The binder covers a mostly helical face of its target, a DUF4258 domain-containing protein from the DPANN group. Aromatic and aliphatic side chains form a hydrophobic patch here, bordered by polar residues and a short loop.

Target sequence: MKIINIEMHAFFRMIERGQRYGLDYIETKERAFNTVRSGRFAARKHLSKKHKTYCSYFSDNLSFFVVCLERDDKILIKTVIIEEGKE

Starting minibinder, 73 residues: MYRITATAVDDPSKTYSKEARENSNGDLYALMKTKDGDYVFVAFQRDKETGEFNLVEQKASDGTPFTATLEKL

In silico complex, binder last:
């Protein structure tokens, strides 16, 4: 299982984007990690060709898109995008 | 309004301080740039029952361990 790290500016984005939908920092972080571990591969919302984006849909009608740079032994979360609705 | 101060565990001269942002959930957070060009992110979460802030994230880009405190302004 790969180690999941968060890029420094992504911490800031997570807390700011989560608050838009009433999510505190801990819940936003837990959802982002769950999305990397158990989400489906999303074909959109990449930062570049080198990034992979995982997607999860949650019961409060929020979708998480977690943009990652993936290496052999670790996954680096580059940003977290949160939207209302299922894709 | 609060100020977050982060101090490196092994080097007290590495102390960085910034006025915290507060979100609508009462979280307090700051991203601070170090003089070496690295970053430290700190977040506190307000306990809904007691109203006290607990440190819930402290992370440096170079892996250096920091402590963090709050000061009400």
């Amino acid at each position: 299982m790969k180690i999941i790290n968060i890029e420094m500016h992504a911490f800031f984005r997570m807390i700011e984007r989560g608050q838009r939908y009433g999510l505190d920092y801990i819940e936003t972080k837990e959802r982002a990690f769950n999305t990397v571990r158990s989400g489906r591969f999303a074909a959109r919302k990449h930062l570049s060709k080198k990034h992979k984006t995982y997607c999860s849909y949650f019961s409060d009608n929020l979708s998480f898109f977690v943009v990652c740079l993936e290496r052999d032994d670790k996954i680096l979360i580059k940003t977290v995008i949160i939207e209302e609705g299922k894709e | 309004m609060y100020r977050i101060t982060a101090t490196a565990v092994d080097d007290p001269s590495k102390t960085y301080s910034k006025e915290a942002r507060e979100n609508s959930n009462g979280d307090l957070y700051a991203l601070m740039k170090t003089k070496d060009g690295d970053y430290v992110f700190v977040a506190f979460q307000r306990d809904k029952e007691t109203g006290e802030f607990n440190l819930v994230e402290q992370k440096a880009s170079d892996g250096t361990p920091f402590t963090a405190t709050l000061e009400k302004l």

Every structure and binding outcome described here comes from computation, not experiment.

Initially, the binder's strands lie across target Met8, Phe11, Phe12, Ile15, Tyr25 and Ile26, while a binder loop reaches toward target Gln19, Leu23 and Asp24. Each round swaps binder residues in the working design, the best one so far.

## Round 1

Swapping arginine 21 to tyrosine and phenylalanine 41 to leucine is predicted to diminish binding. Loop residue Arg21 originally touches target Phe12 and forms a salt bridge with Glu16, while strand residue Phe41 meets target Phe11, Phe12 and Tyr25. The variant has no reliable pose, and neither swap can be blamed alone.

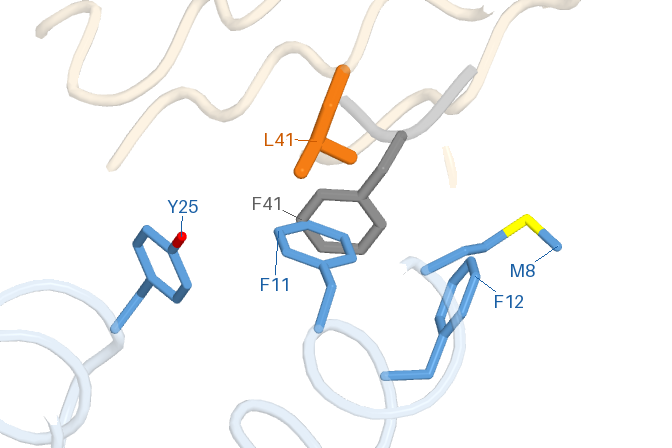
Phenylalanine 41 to leucine, with the old side chain gray, the new one orange, and target Met8, Phe11, Phe12 and Tyr25 blue. Here and below, any dashes link polar atoms that lie close in one sampled model; only those that persist from model to model count as bonds in the text.

## Round 2

Together, arginine 21 to asparagine and glutamate 57 to tryptophan diminish predicted binding. Glu57, on a strand, rests against target Phe11, hydrogen-bonds to Tyr25 and pairs with Lys29. Both swaps remove a salt-bridging charge, which may be why the binder cannot be placed confidently.

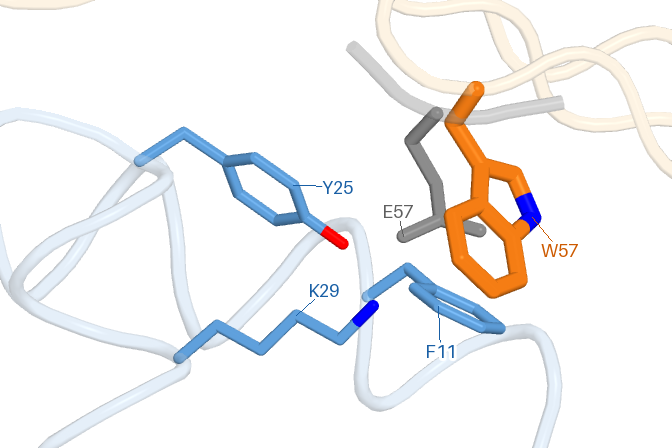
Glutamate 57 to tryptophan, overlaid on the earlier pose beside target Phe11, Tyr25 and Lys29.

## Round 3

Changing tyrosine 29 to leucine and valine 56 to leucine is predicted to diminish binding. On the binder's strands, Tyr29 covers target Phe12 and Ile15 and hydrogen-bonds to Glu16, while Val56 touches target Ile26. Losing the ring is a plausible cost, but the swaps are not separated and the new contacts are uncertain.

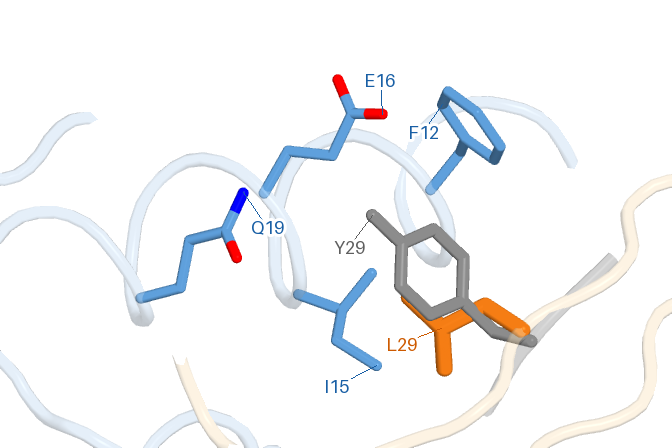
Tyrosine 29 to leucine, overlaid on the earlier pose beside target Phe12, Ile15 and Glu16.

## Round 4

With arginine 21 to phenylalanine and glutamine 45 to glutamate, predicted binding diminishes. Strand residue Gln45 touches target Ile26 and hydrogen-bonds to Asp24. No dependable pose emerges, but glutamate could repel that aspartate, and phenylalanine cannot keep Arg21's salt bridge.

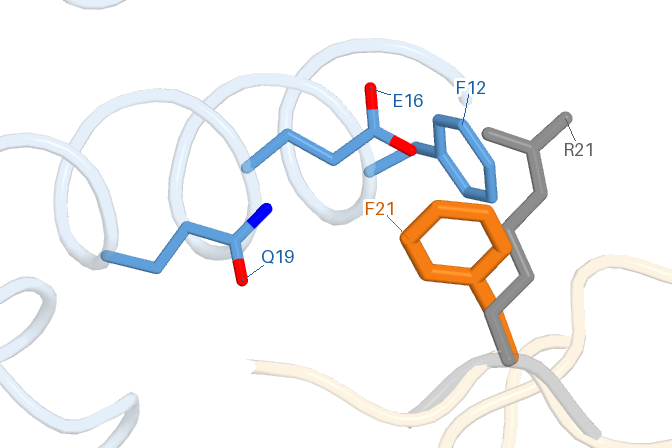
Arginine 21 to phenylalanine, overlaid on the earlier pose beside target Phe12, Glu16 and Gln19.

## Round 5

The swap of glutamate 57 to tyrosine is predicted to diminish binding. The binder's placement becomes uncertain. Tyrosine can hydrogen-bond, but it is bulkier and lacks the negative charge that seems to suit target Lys29.

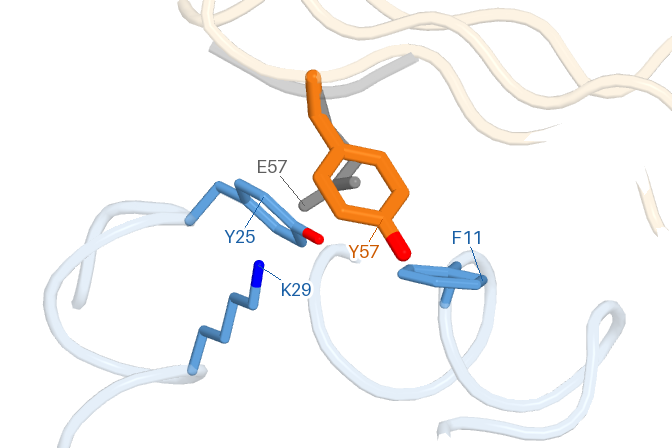
Glutamate 57 to tyrosine, overlaid on the earlier pose beside target Phe11, Tyr25 and Lys29.

## Round 6

Changing lysine 59 to alanine is expected to diminish binding, and leaves the pose unresolved. From its strand, Lys59 leans on target Phe11. Lysine's long hydrocarbon stem can pack against a ring, and alanine is probably too short to substitute.

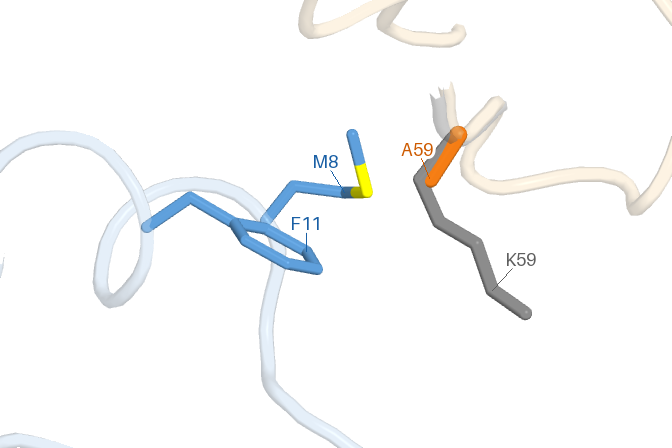
Lysine 59 to alanine, overlaid on the earlier pose beside target Met8 and Phe11.

## Round 7

Swapping lysine 59 to phenylalanine leaves predicted binding about the same. The new ring keeps the contact with target Phe11, suggesting that this position needs nonpolar reach more than charge. Elsewhere, contacts are gained around the target loop and lost along the helix. The swap is not kept.

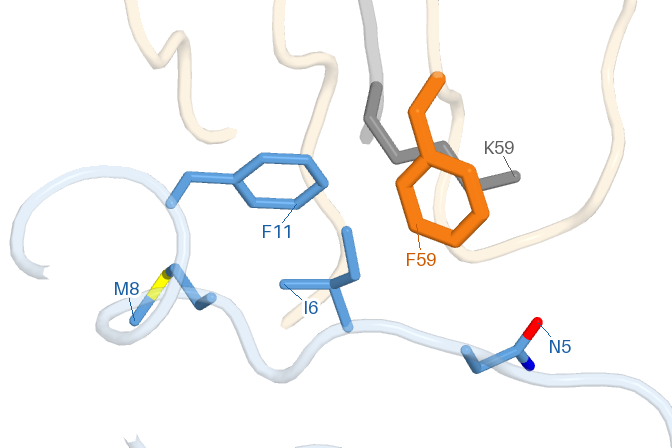
Lysine 59 to phenylalanine, near target Ile6, Met8 and Phe11.

## Round 8

Changing glutamate 57 to leucine diminishes computed binding, with no trustworthy pose. An aliphatic replacement thus fares poorly, as the aromatics do, which suggests that glutamate's polar bonds to target Tyr25 and Lys29 matter.

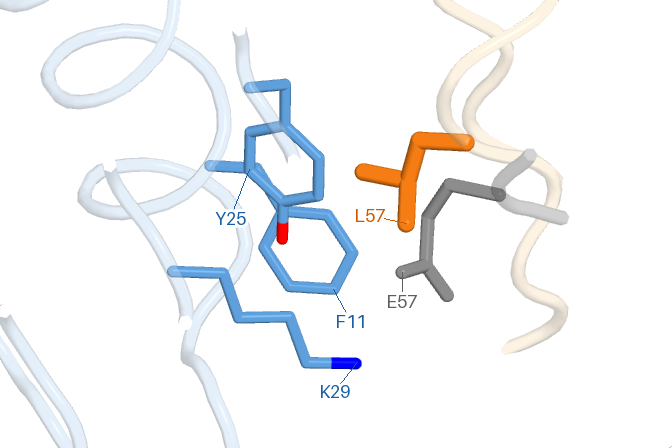
Glutamate 57 to leucine, near target Phe11, Tyr25 and Lys29.

## Round 9

With asparagine 23 to serine, predicted binding is essentially unchanged. Loop residue Asn23 rests on target Gln19, whereas the shorter serine only grazes Gln19 and Ile15. Binder Leu31 gains target Phe12, but binder Tyr29 loses target Glu16. The starting sequence remains the working design.

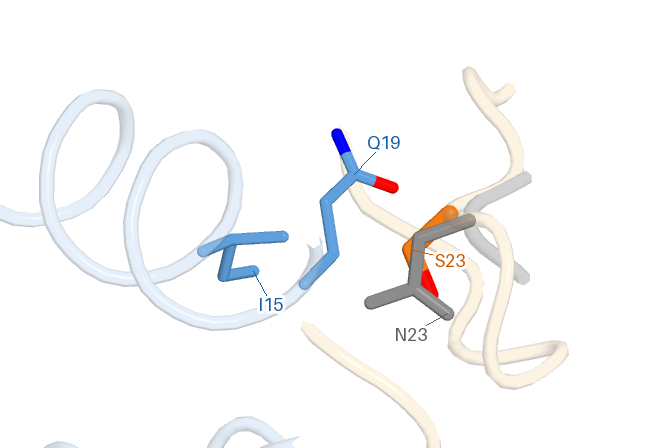
Asparagine 23 to serine, near target Ile15 and Gln19.

## Round 10

Swapping tyrosine 29 to tryptophan makes little difference to predicted binding and is not carried forward. Tryptophan still covers target Phe12 and Ile15 but gives up the hydrogen bond to Glu16. Aromatic packing appears to matter more here than that bond.

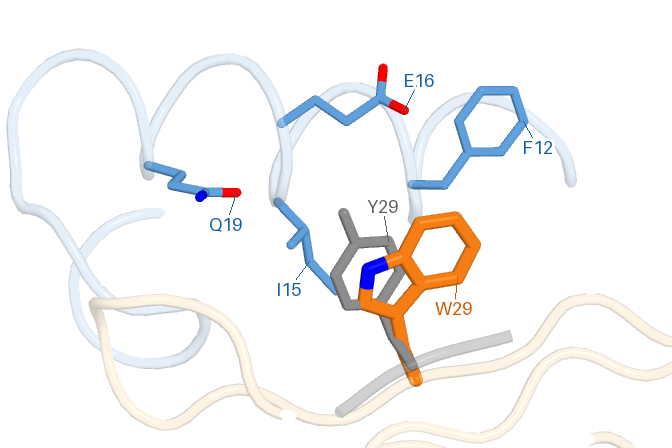
Tyrosine 29 to tryptophan, near target Phe12, Ile15 and Glu16.

## Round 11

Pairing asparagine 25 to arginine with phenylalanine 41 to isoleucine is predicted to diminish binding. Loop residue Asn25 hydrogen-bonds to the backbone of target Leu23 and touches Asp24. Long, charged arginine may fit that loop poorly, or branched isoleucine may sit badly against the target's aromatics. Without a credible pose, the cause stays open.

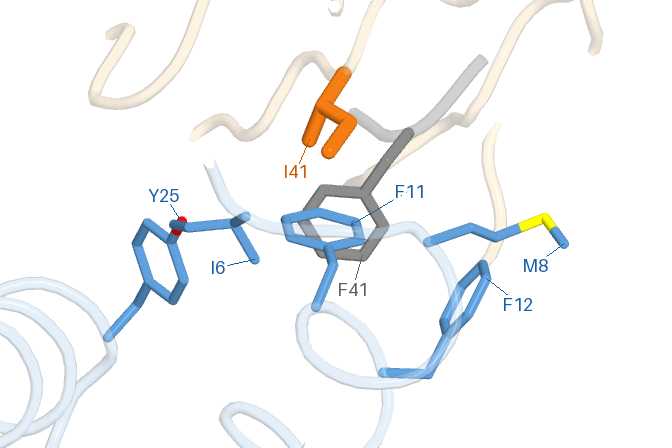
Phenylalanine 41 to isoleucine, near target Phe11, Phe12 and Tyr25.

## Round 12

The swap of asparagine 25 to valine is predicted to boost binding greatly. Valine gives up the backbone hydrogen bond but nestles against target Gln19, Gly22, Leu23 and Asp24. Binder Asn23 gains a hydrogen bond to target Gln19, although Arg21 loses its contacts with target Phe12 and Glu16.

A compact nonpolar side chain probably fits this loop closely and sheds water more easily than an amide does. Val25 enters the working design.

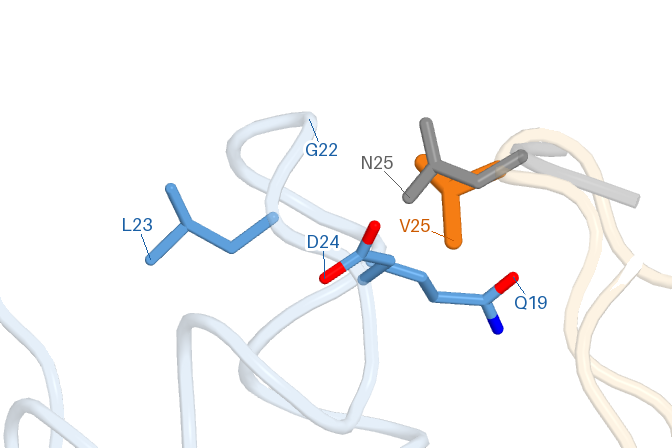
Asparagine 25 to valine, near target Gln19, Gly22, Leu23 and Asp24.

## Round 13

Together, phenylalanine 41 to proline and serine 61 to alanine sharply diminish predicted binding. Proline still touches target Phe11, while loop position 61 loses steady contact with target Met8. Proline lacks a backbone NH and may disrupt its strand, though its effect is not isolated.

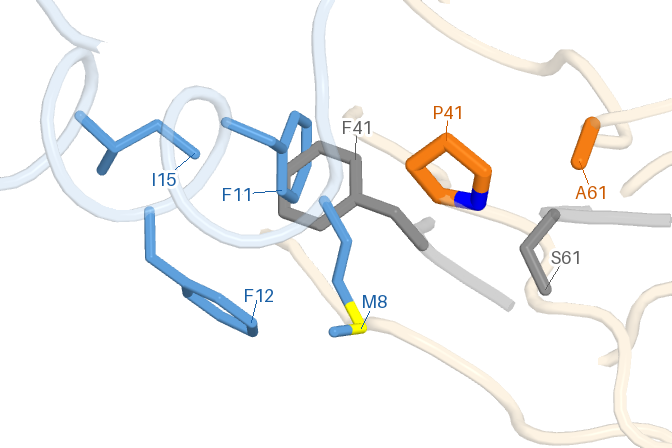
Phenylalanine 41 to proline and serine 61 to alanine, near target Met8, Phe11 and Phe12.

## Round 14

Combining aspartate 27 to threonine with lysine 59 to isoleucine is predicted to boost binding. Strand position 27 leaves target Asp24 and Tyr25 for Ile15, and binder Gln45 takes over the hydrogen bond to target Tyr25's backbone, releasing its bond to Asp24. Ile59 keeps the contact with target Phe11.

Both swaps remove charge beside the hydrophobic patch, so either could contribute. Both are carried forward.

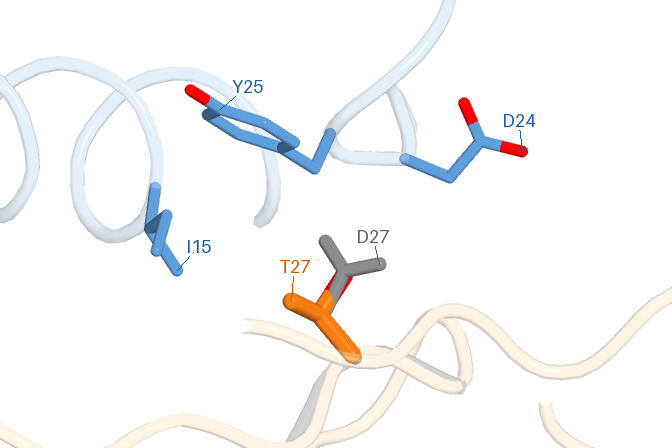
Aspartate 27 to threonine, near target Ile15, Asp24 and Tyr25.

## Round 15

With asparagine 23 to histidine and leucine 31 to tryptophan, predicted binding diminishes. Histidine retains the hydrogen bond to target Gln19, and strand position 31 still meets target Met8 and Phe12. The contacts do not explain the loss.

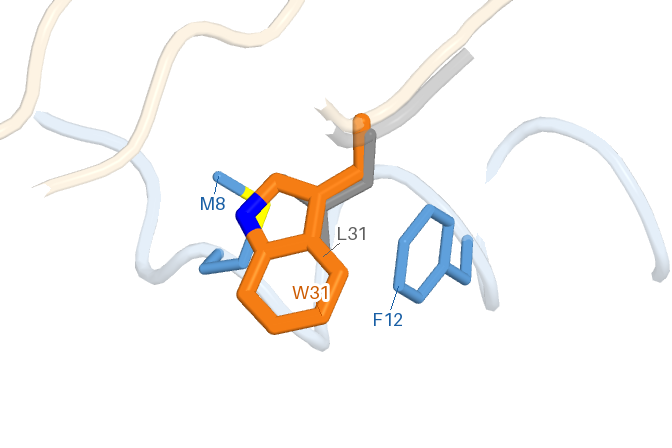
Leucine 31 to tryptophan, near target Met8 and Phe12.

## Round 16

Changing asparagine 23 to serine in the current working design is predicted to diminish binding severely, leaving no reliable pose. The same swap is neutral in round 9, before Asn23 hydrogen-bonds to target Gln19. Serine may be too short to keep that bond, an example of how a swap's cost can depend on its neighbours.

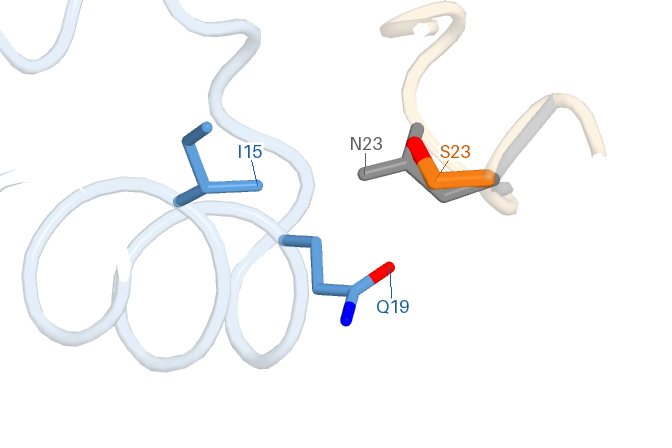
Asparagine 23 to serine, overlaid on the earlier pose beside target Ile15 and Gln19.

## Round 17

Swapping valine 25 to aspartate and glutamine 45 to asparagine greatly diminishes modelled binding. The new arrangement is uncertain, but aspartate would replace valine's nonpolar packing with a negative charge beside target Asp24. Asparagine, shorter than glutamine, may also miss the backbone of target Tyr25.

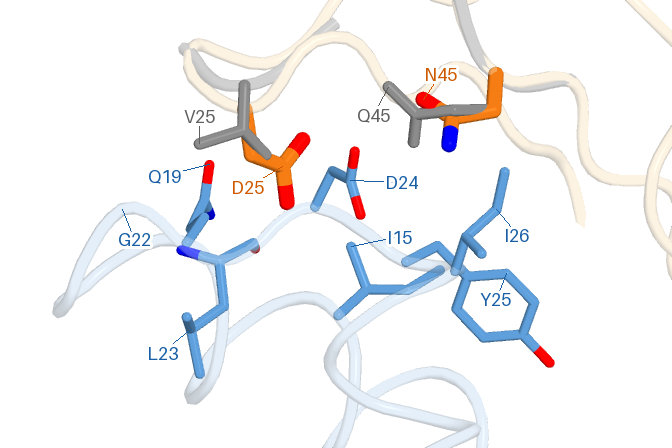
Valine 25 to aspartate and glutamine 45 to asparagine, overlaid on the earlier pose beside target Gln19, Asp24, Tyr25 and Ile26.

## Round 18

The swap of phenylalanine 41 to leucine is predicted to boost binding and is kept. Leucine preserves contact with target Phe11 and Phe12. Binder Tyr29 and Ala43 now also reach target Phe11, and binder Ile59 reaches target Ile6, so the smaller side chain may let its neighbours settle closer. The loss in round 1 could reflect either the accompanying swap or the different background.

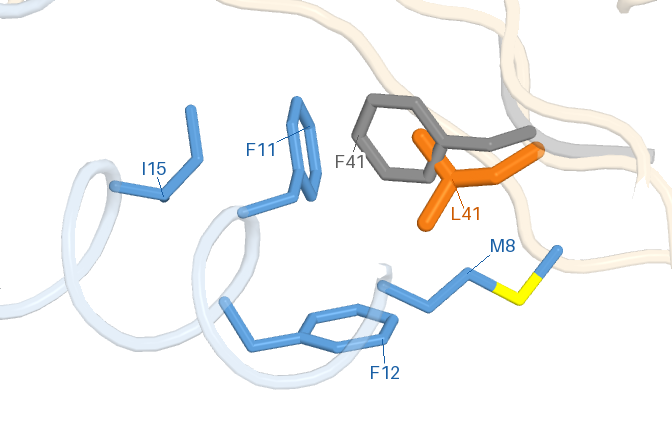
Phenylalanine 41 to leucine, near target Met8, Phe11, Phe12 and Ile15.

## What the target wants

The best design comes from round 18. It carries Val25, Thr27, Leu41 and Ile59, has a confidently modelled interface, and is predicted to bind far better than the start.

Final sequence: MYRITATAVDDPSKTYSKEARENSVGTLYALMKTKDGDYVLVAFQRDKETGEFNLVEQIASDGTPFTATLEKL

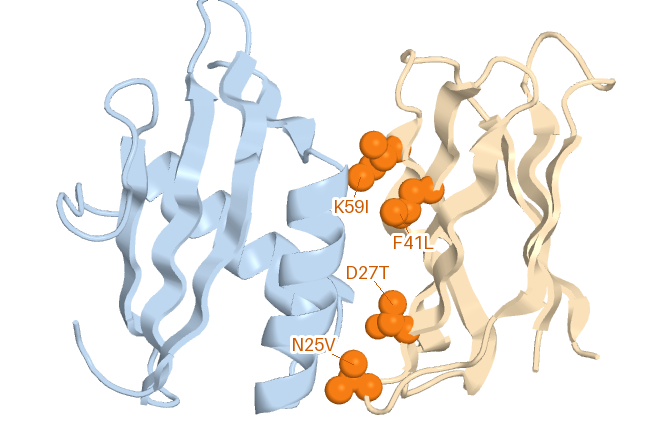
The final complex, with the target pale blue, the binder pale orange and changed side chains as orange spheres.

The predictions favor nonpolar packing over target Met8, Phe11, Phe12 and Ile15. The binder supplies it through an aromatic ring at 29, leucines at 31 and 41, Tyr39 and Ala43. Thr27 and Ile59, favored as a pair, extend the cover, and Val56 meets target Tyr25 and Ile26. Against the target loop, compact valine at binder position 25 gives the largest predicted gain.

Around this core, the predictions favor specific polar partners: Asn23 for target Gln19, Gln45 for the backbone of target Tyr25, and Glu57 for target Tyr25 and Lys29. They disfavor hydrophobic replacements at 57, alanine at 59, and serine at 23 once the asparagine's hydrogen bond has formed. On the weaker evidence of paired swaps, they also argue against proline at 41 and acidic side chains facing target Asp24.